User: An N-terminal methionine lies beside an acid-rich helix at this site on a phage gp6-like head-tail connector protein. The binder is a nanobody.

Target: MYITLCEAKKHLLIDYSFNQDDEYILALIDVAEDAVAINLNVQLASITVGGELPPAVKAAILLLVGNLYANREPVAYTSVNKVPYTFDYLISLYKNYK

Starting binder: QVQLVESGGGLVQPGGSLRLSCAASGFDFRYHSMNWVRQPPGKGLEWVSGIEGFSGETTYADSVEGRFTIIRDNDKKMVYLQMTSLKTEDTAVYYCARYFNKRTREALGHEGQGTQVTVSS

Predicted starting complex, target first:
């Protein structure tokens, strides 16, 4: 896992001290990272620079987390079923820019 | 209610083999990623291996790649770490965890006491 709980909560506009959804948000980060890795057909570890993911990949993960959080769907059933068009665009930019 | 119970540790000689087990309960184990982390004597947590929930893809730290194998059994809600060609440097307490952040080196969802692995002559 590369995205932190703090980064995800910041993206979701959740106050850091509100921790009721922390377990759920961690599960969403895990699912979103796996889904993005599948879409890229890579291991995320192989594309890090200085331990950081490329900005477009990080943005794609956070967009997917935001979409899943807004829908409040079970992690196991919804990982890739409703991907925003912006997600596909960010993935394509990364693939083409490399 | 989340429980992760590690077992299968012990004393082995260098070059030996050992299989660790992690029994999981209290969460939807199917499609959940799982990790093995270890704490060597006097050191912090070190990520060892992970298995992704949806892809089933396995990953390994460079120090253990080719020697260790992570396996999951969704029907039994178990994760295993098959260790071979053990070295003295593998001496640590081994934990299973649901999350490990590789940037912050923090294990999250780490609920058990771990299992001791000691590799010595």
């Amino acid at each position: 896992m590369y995205i932190t709980l703090c980064e995800a909560k910041k993206h979701l506009l959740i106050d850091y001290s509100f921790n009721q959804d922390d377990e759920y948000i961690l599960a969403l980060i895990d699912v979103a990272e796996d889904a993005v890795a599948i879409n890229l057909n890579v291991q995320l570890a192989s594309i890090t620079v200085g331990g950081e993911l490329p900005p477009a990949v990080k943005a794609a993960i956070l967009l997917l987390v935001g979409n899943l959080y807004a829908n409040r769907e079970p992690v196991a059933y919804t990982s890739v079923n409703k991907v925003p068009y912006t997600f596909d665009y960010l993935i394509s930019l990364y693939k083409n820019y490399k | 209610q989340v429980q992760l119970v590690e077992s299968g540790g012990g004393l082995v000689q260098p070059g030996g083999s050992l299989r660790l087990s992690c029994a999981a309960s209290g969460f939807d184990f199917r499609y959940h990623s799982m990790n093995w982390v270890r704490q060597p004597p006097g050191k912090g947590l070190e990520w060892v291996s992970g298995i992704e929930g949806f892809s089933g893809e396995t990953t390994y730290a460079d120090s253990v790649e080719g020697r260790f194998t992570i396996i999951r059994d969704n029907d039994k809600k178990m994760v295993y770490l098959q260790m071979t060609s053990l070295k003295t440097e593998d001496t640590a307490v081994y934990y299973c965890a649901r999350y490990f952040n590789k940037r912050t080196r923090e294990a999250l969802g780490h609920e058990g006491q771990g299992t001791q692995v000691t590799v010595s002559s």

How are substitutions judged?

Advisor: Every structure and binding outcome here is computed, not measured. Each design modifies the baseline, the best so far, which stays unless bettered. Numbering runs sequentially along each chain, without an antibody scheme.

User: Is binding lost with isoleucine in place of Asp28, aspartate in place of Asn101 and glycine in place of Lys102? These binder residues respectively graze target Ala76, bond to Ile3's backbone, and contact Met1 and Tyr2.

Advisor: Yes, predicted binding declines sharply. No reliable pose emerges, so the cause is unclear.

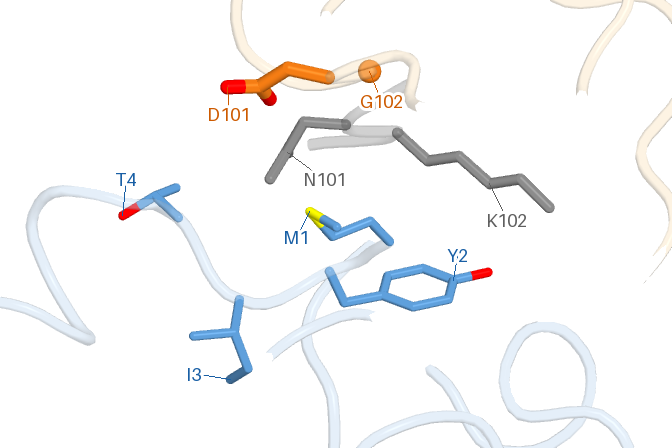
Aspartate 101 and glycine 102 overlaid on the earlier pose near target Met1 to Thr4, with old side chains gray, new orange and target residues blue. In every panel, a dashed line is a polar contact in that particular model; the discussion ignores those that don't recur across predictions.

User: Would arginine in place of Glu52, proline in place of Gly53 and leucine in place of Phe54 leave binding unaffected? All adjoin target Asp34, with the glutamate also near Asp30 and the phenylalanine against Val31.

Advisor: No, predicted binding rises, making this the baseline. Arg52 forms salt bridges with target Asp30 and Glu33, while Leu54 meets Asp34 and Tyr77. Turning repulsion into attraction probably helps, though no substitution is isolated.

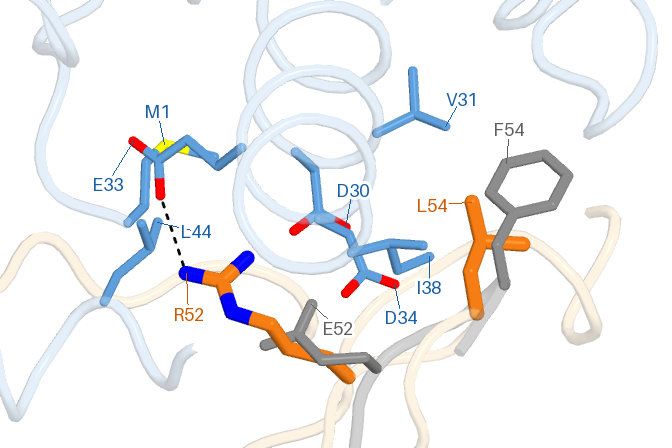
Leucine 54 and arginine 52 near target Asp30, Val31, Glu33 and Asp34.

User: Does histidine in place of Tyr99 weaken or strengthen the grip? The tyrosine covers target Met1, Leu26, Ala27 and Asp30 and hydrogen-bonds to Glu23.

Advisor: It weakens the predicted grip. Histidine bonds to target Asp30 but loses Ala27 and Glu23, and binder Arg52 loses its Asp30 bridge. The smaller ring probably fills this patch less well.

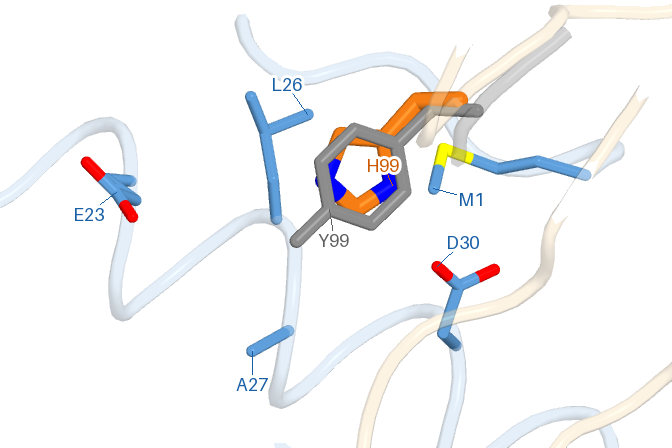
Histidine 99 near target Met1, Leu26 and Asp30.

User: Is binding lost with lysine in place of Arg52, isoleucine in place of Leu54 and leucine in place of Lys102? The first two touch the target's acidic helix, the third Met1 and Tyr2.

Advisor: Yes, modelled binding declines. The salt bridges survive, Ile54 trades target Tyr77 for Ile38 and Tyr94, and binder Arg103 stops resting against target Tyr2. None of this clearly explains the decline.

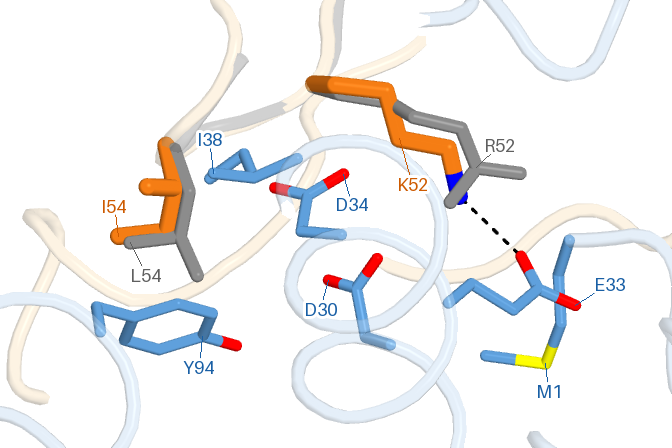
Lysine 52 and isoleucine 54 near target Asp30, Glu33 and Ile38, with the old binder overlaid on the new pose.

User: Would phenylalanine in place of Leu54 and tyrosine in place of Leu108 leave binding unaffected? The first leucine touches target Asp34 and Tyr77, the second Leu26.

Advisor: No, predicted binding rises, and both enter the baseline. Phe54 lies against target Asp34 and Ile38, Tyr108 keeps Leu26, and binder Asn101 and Thr104 reach target Thr4. Either ring may improve the fit.

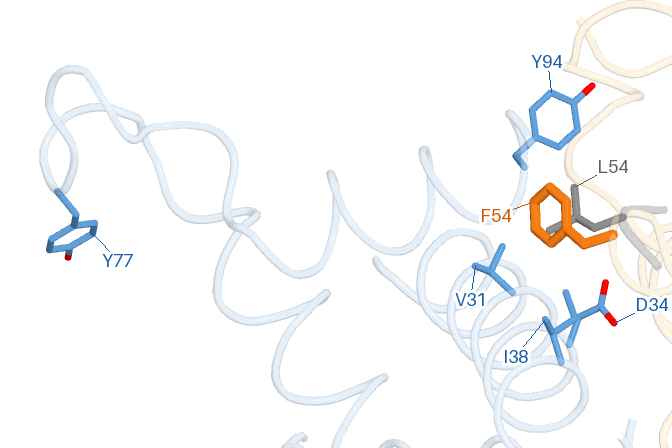
Phenylalanine 54 near target Asp34, Ile38 and Tyr77.

User: Do alanine in place of Ser55 and methionine in place of Phe100 weaken or strengthen the grip? The serine bonds to target Asp34 and touches Ile38; the phenylalanine pairs backbones with Met1.

Advisor: They greatly weaken the predicted grip, leaving no dependable pose. Losing the hydroxyl that binds target Asp34 is a plausible cause, but methionine may contribute.

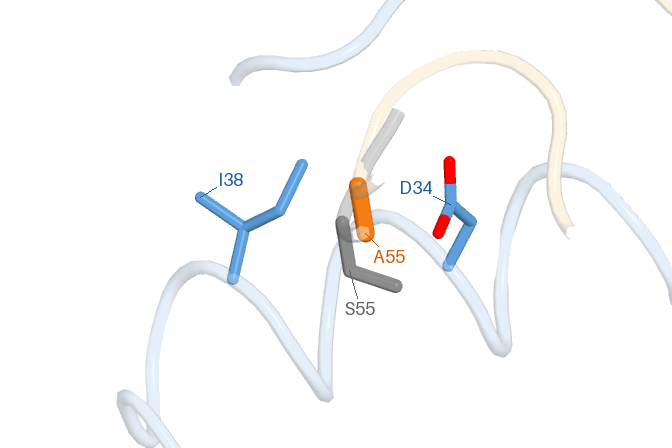
Alanine 55 with target Asp34 and Ile38.

User: Is binding lost with alanine in place of Thr59 and glycine in place of Arg98? The threonine brushes target Ala45, and the arginine bridges to Glu23.

Advisor: Yes, computed binding falls steeply, and the binder's placement becomes uncertain. Glycine removes a salt bridge and may loosen the loop, although its effect is not isolated.

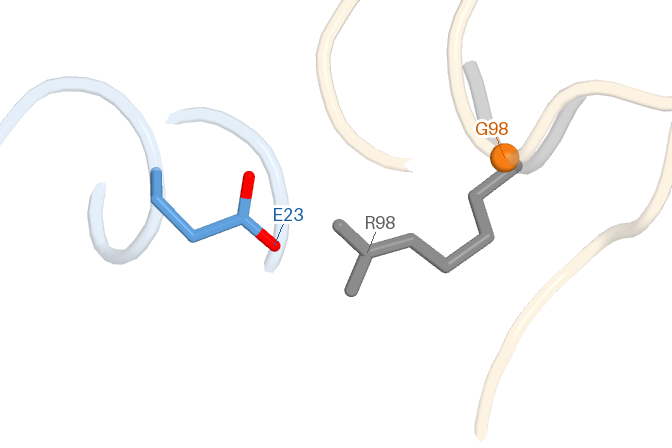
Glycine 98 overlaid on the earlier pose beside target Glu23.

User: Would glycine in place of Ser33 and lysine in place of Arg103 leave binding unaffected? The serine bonds to target Asp30; the arginine binds target Tyr2, Glu7 and Glu52.

Advisor: No, predicted binding drops. Lysine keeps both salt bridges but loses target Tyr2, and glycine holds Asp30 only through its backbone. Either missing hydrogen bond could matter, as could binder Arg52's lost bridge to target Asp30.

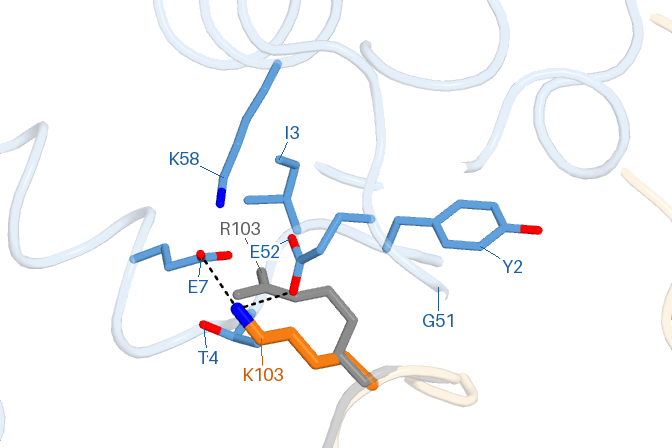
Lysine 103 near target Tyr2, Glu7 and Glu52.

User: Do tyrosine in place of Ser33 and arginine in place of Glu57 weaken or strengthen the grip? The serine holds target Asp30, while the glutamate touches Gln43 and bonds to the Leu44 and Ala45 backbone.

Advisor: They weaken the modelled grip greatly, and the pose shifts. Tyr33 reaches target Asp34, Arg57 finds no lasting partner, and binder Arg52 trades its bridges for one to Asp34. Added bulk or reversed charge could be responsible.

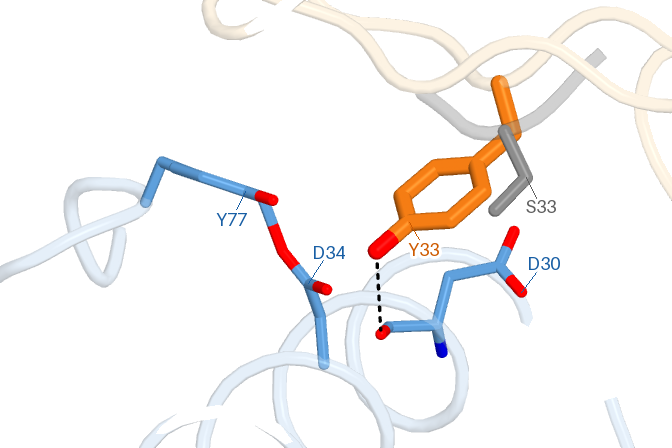
Tyrosine 33 near target Asp30, Asp34 and Tyr77.

User: Is binding lost with tyrosine in place of His32 and leucine in place of Glu57? The histidine skims target Ala27 and Asp30; the glutamate holds Gln43 through Ala45.

Advisor: Yes, predicted binding declines sharply. Tyr32 only grazes target Glu23, Leu57 has no stable contact, and binder Phe54 releases target Asp34. Leucine's side chain cannot accept hydrogen bonds, again suggesting, without proving, that glutamate matters.

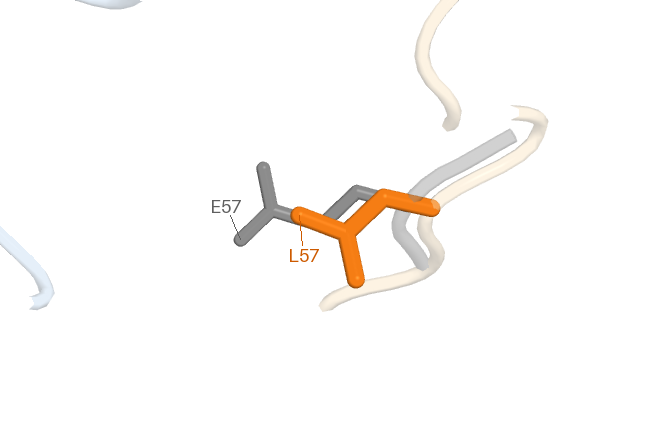
Leucine 57, with the old binder overlaid on the new pose.

User: Would leucine in place of Arg30, tyrosine in place of Phe54 and methionine in place of Phe100 leave binding unaffected? The arginine has no regular partner, Phe54 touches target Asp34 and Ile38, and Phe100 bonds to target Met1.

Advisor: No, computed binding drops far. Tyr54 trades target Ile38 for Ala76 and Tyr77, Met100 keeps the backbone bond, and Leu30 stays unengaged. The hydroxyl may redirect the ring, but methionine 100, shared with an earlier poor design, is also suspect.

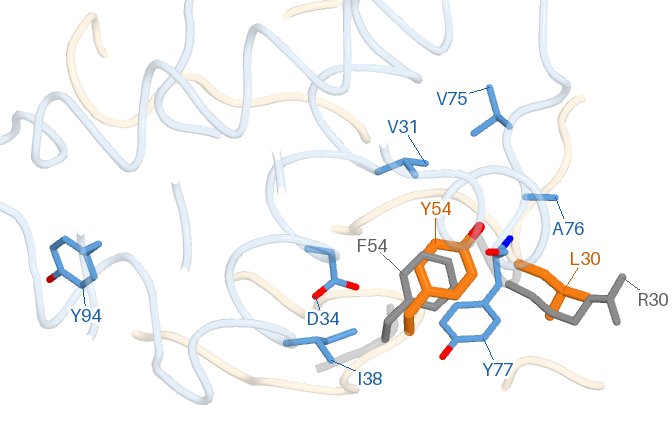
Tyrosine 54 and leucine 30 with target Asp34, Ile38, Ala76 and Tyr77.

User: Does methionine in place of Lys102 weaken or strengthen the grip? The lysine pairs backbones with target Met1 and leans on Tyr2.

Advisor: It strengthens the predicted grip and joins the baseline. The contacts are unchanged and do not explain why; perhaps an uncharged, flexible chain suits target Tyr2 better.

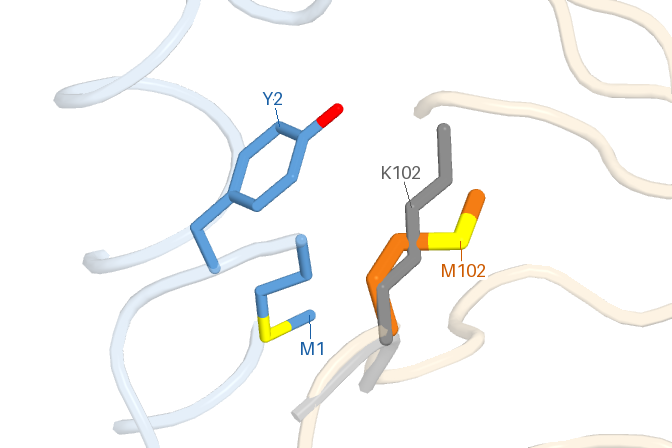
Methionine 102 beside target Met1 and Tyr2.

User: Is binding lost with methionine in place of Asn101, which bonds to target Ile3's backbone and touches Thr4?

Advisor: Yes, expected binding declines. Methionine touches target Met1, Thr4 and Leu5, but the Ile3 bond disappears, as does binder Arg103's bond to target Tyr2. Extra packing apparently cannot replace these hydrogen bonds.

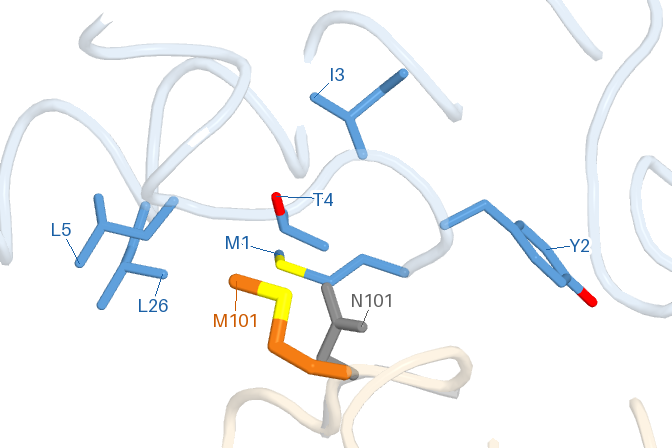
Methionine 101 near target Met1, Ile3, Thr4 and Leu5.

User: Would proline in place of Met102, which contacts target Met1 and Tyr2, leave binding unaffected?

Advisor: No, predicted binding plunges, with no trustworthy pose. Proline lacks an amide hydrogen and constrains the loop, probably disrupting the backbone pairing with target Met1.

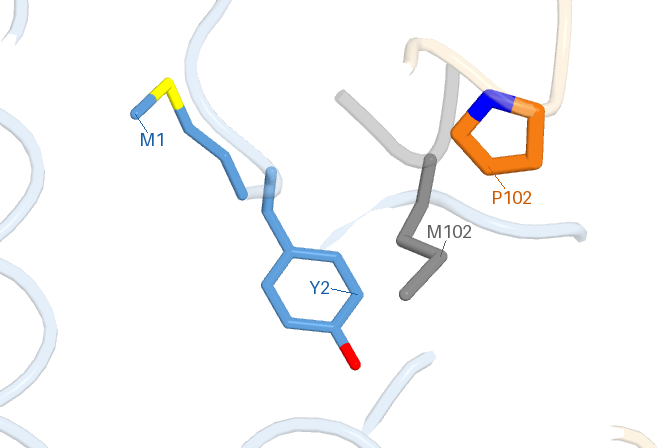
Proline 102 with target Met1 and Tyr2.

User: Do leucine in place of Ser55 and lysine in place of Tyr99 weaken or strengthen the grip? The serine bonds to target Asp34; the tyrosine covers Met1, Leu26, Ala27 and Asp30.

Advisor: They severely weaken the modelled grip, and no clear pose remains. Losing the serine's hydroxyl, the aromatic ring or both could explain it.

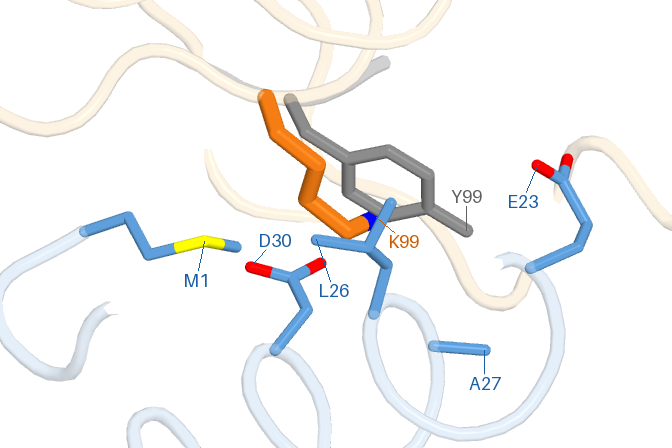
Lysine 99 with target Met1, Leu26, Ala27 and Asp30.

User: Is binding lost with leucine in place of Tyr99 and proline in place of Phe100? The tyrosine covers that same patch, and the phenylalanine pairs backbones with target Met1.

Advisor: Yes, predicted binding declines steeply, without a credible pose. Leucine may cover too little surface, and proline may break the pairing.

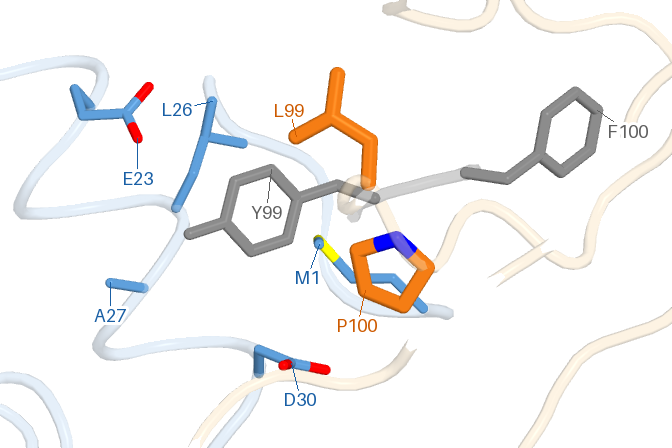
Leucine 99 and proline 100 overlaid on the earlier pose near target Met1, Leu26 and Asp30.

User: Which design is best overall?

Advisor: The one carrying arginine in place of Glu52, proline in place of Gly53, methionine in place of Lys102 and tyrosine in place of Leu108. Its predicted binding is far better than the start's, with moderate confidence in the interface.

Final binder: QVQLVESGGGLVQPGGSLRLSCAASGFDFRYHSMNWVRQPPGKGLEWVSGIRPFSGETTYADSVEGRFTIIRDNDKKMVYLQMTSLKTEDTAVYYCARYFNMRTREAYGHEGQGTQVTVSS

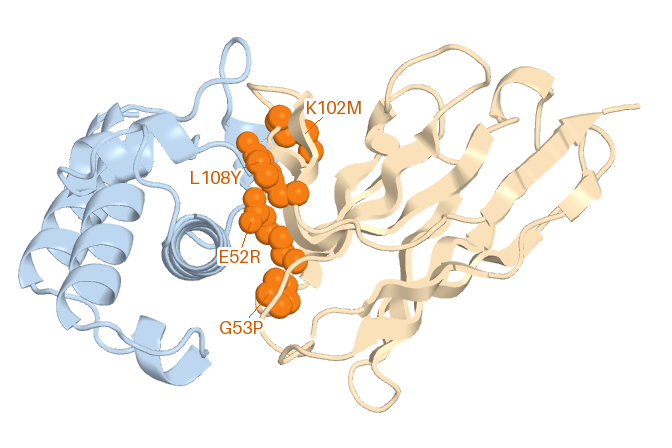
The final complex, target pale blue and binder pale orange, with side chains changed from the start as orange spheres.

User: What does this target want from a binder?

Advisor: Along its acidic helix, the predictions favor positive charges and small hydroxyls: binder Arg52 against target Asp30 and Glu33, Arg98 against Glu23, Ser33 against Asp30 and Ser55 against Asp34. They favor aromatic packing from binder Phe54, Tyr99 and Tyr108, with Glu57 accepting hydrogen bonds from the target backbone. Of these, only Tyr99 is tested alone.

At the target's N-terminus, they favor backbone pairing through binder Phe100 and Met102, plus side-chain hydrogen bonds from Asn101 and Arg103. They argue against proline at binder positions 100 or 102, an acid at 52, bulk at 33 or 55, and trading hydrogen bonds for hydrophobic side chains at 57 or 101.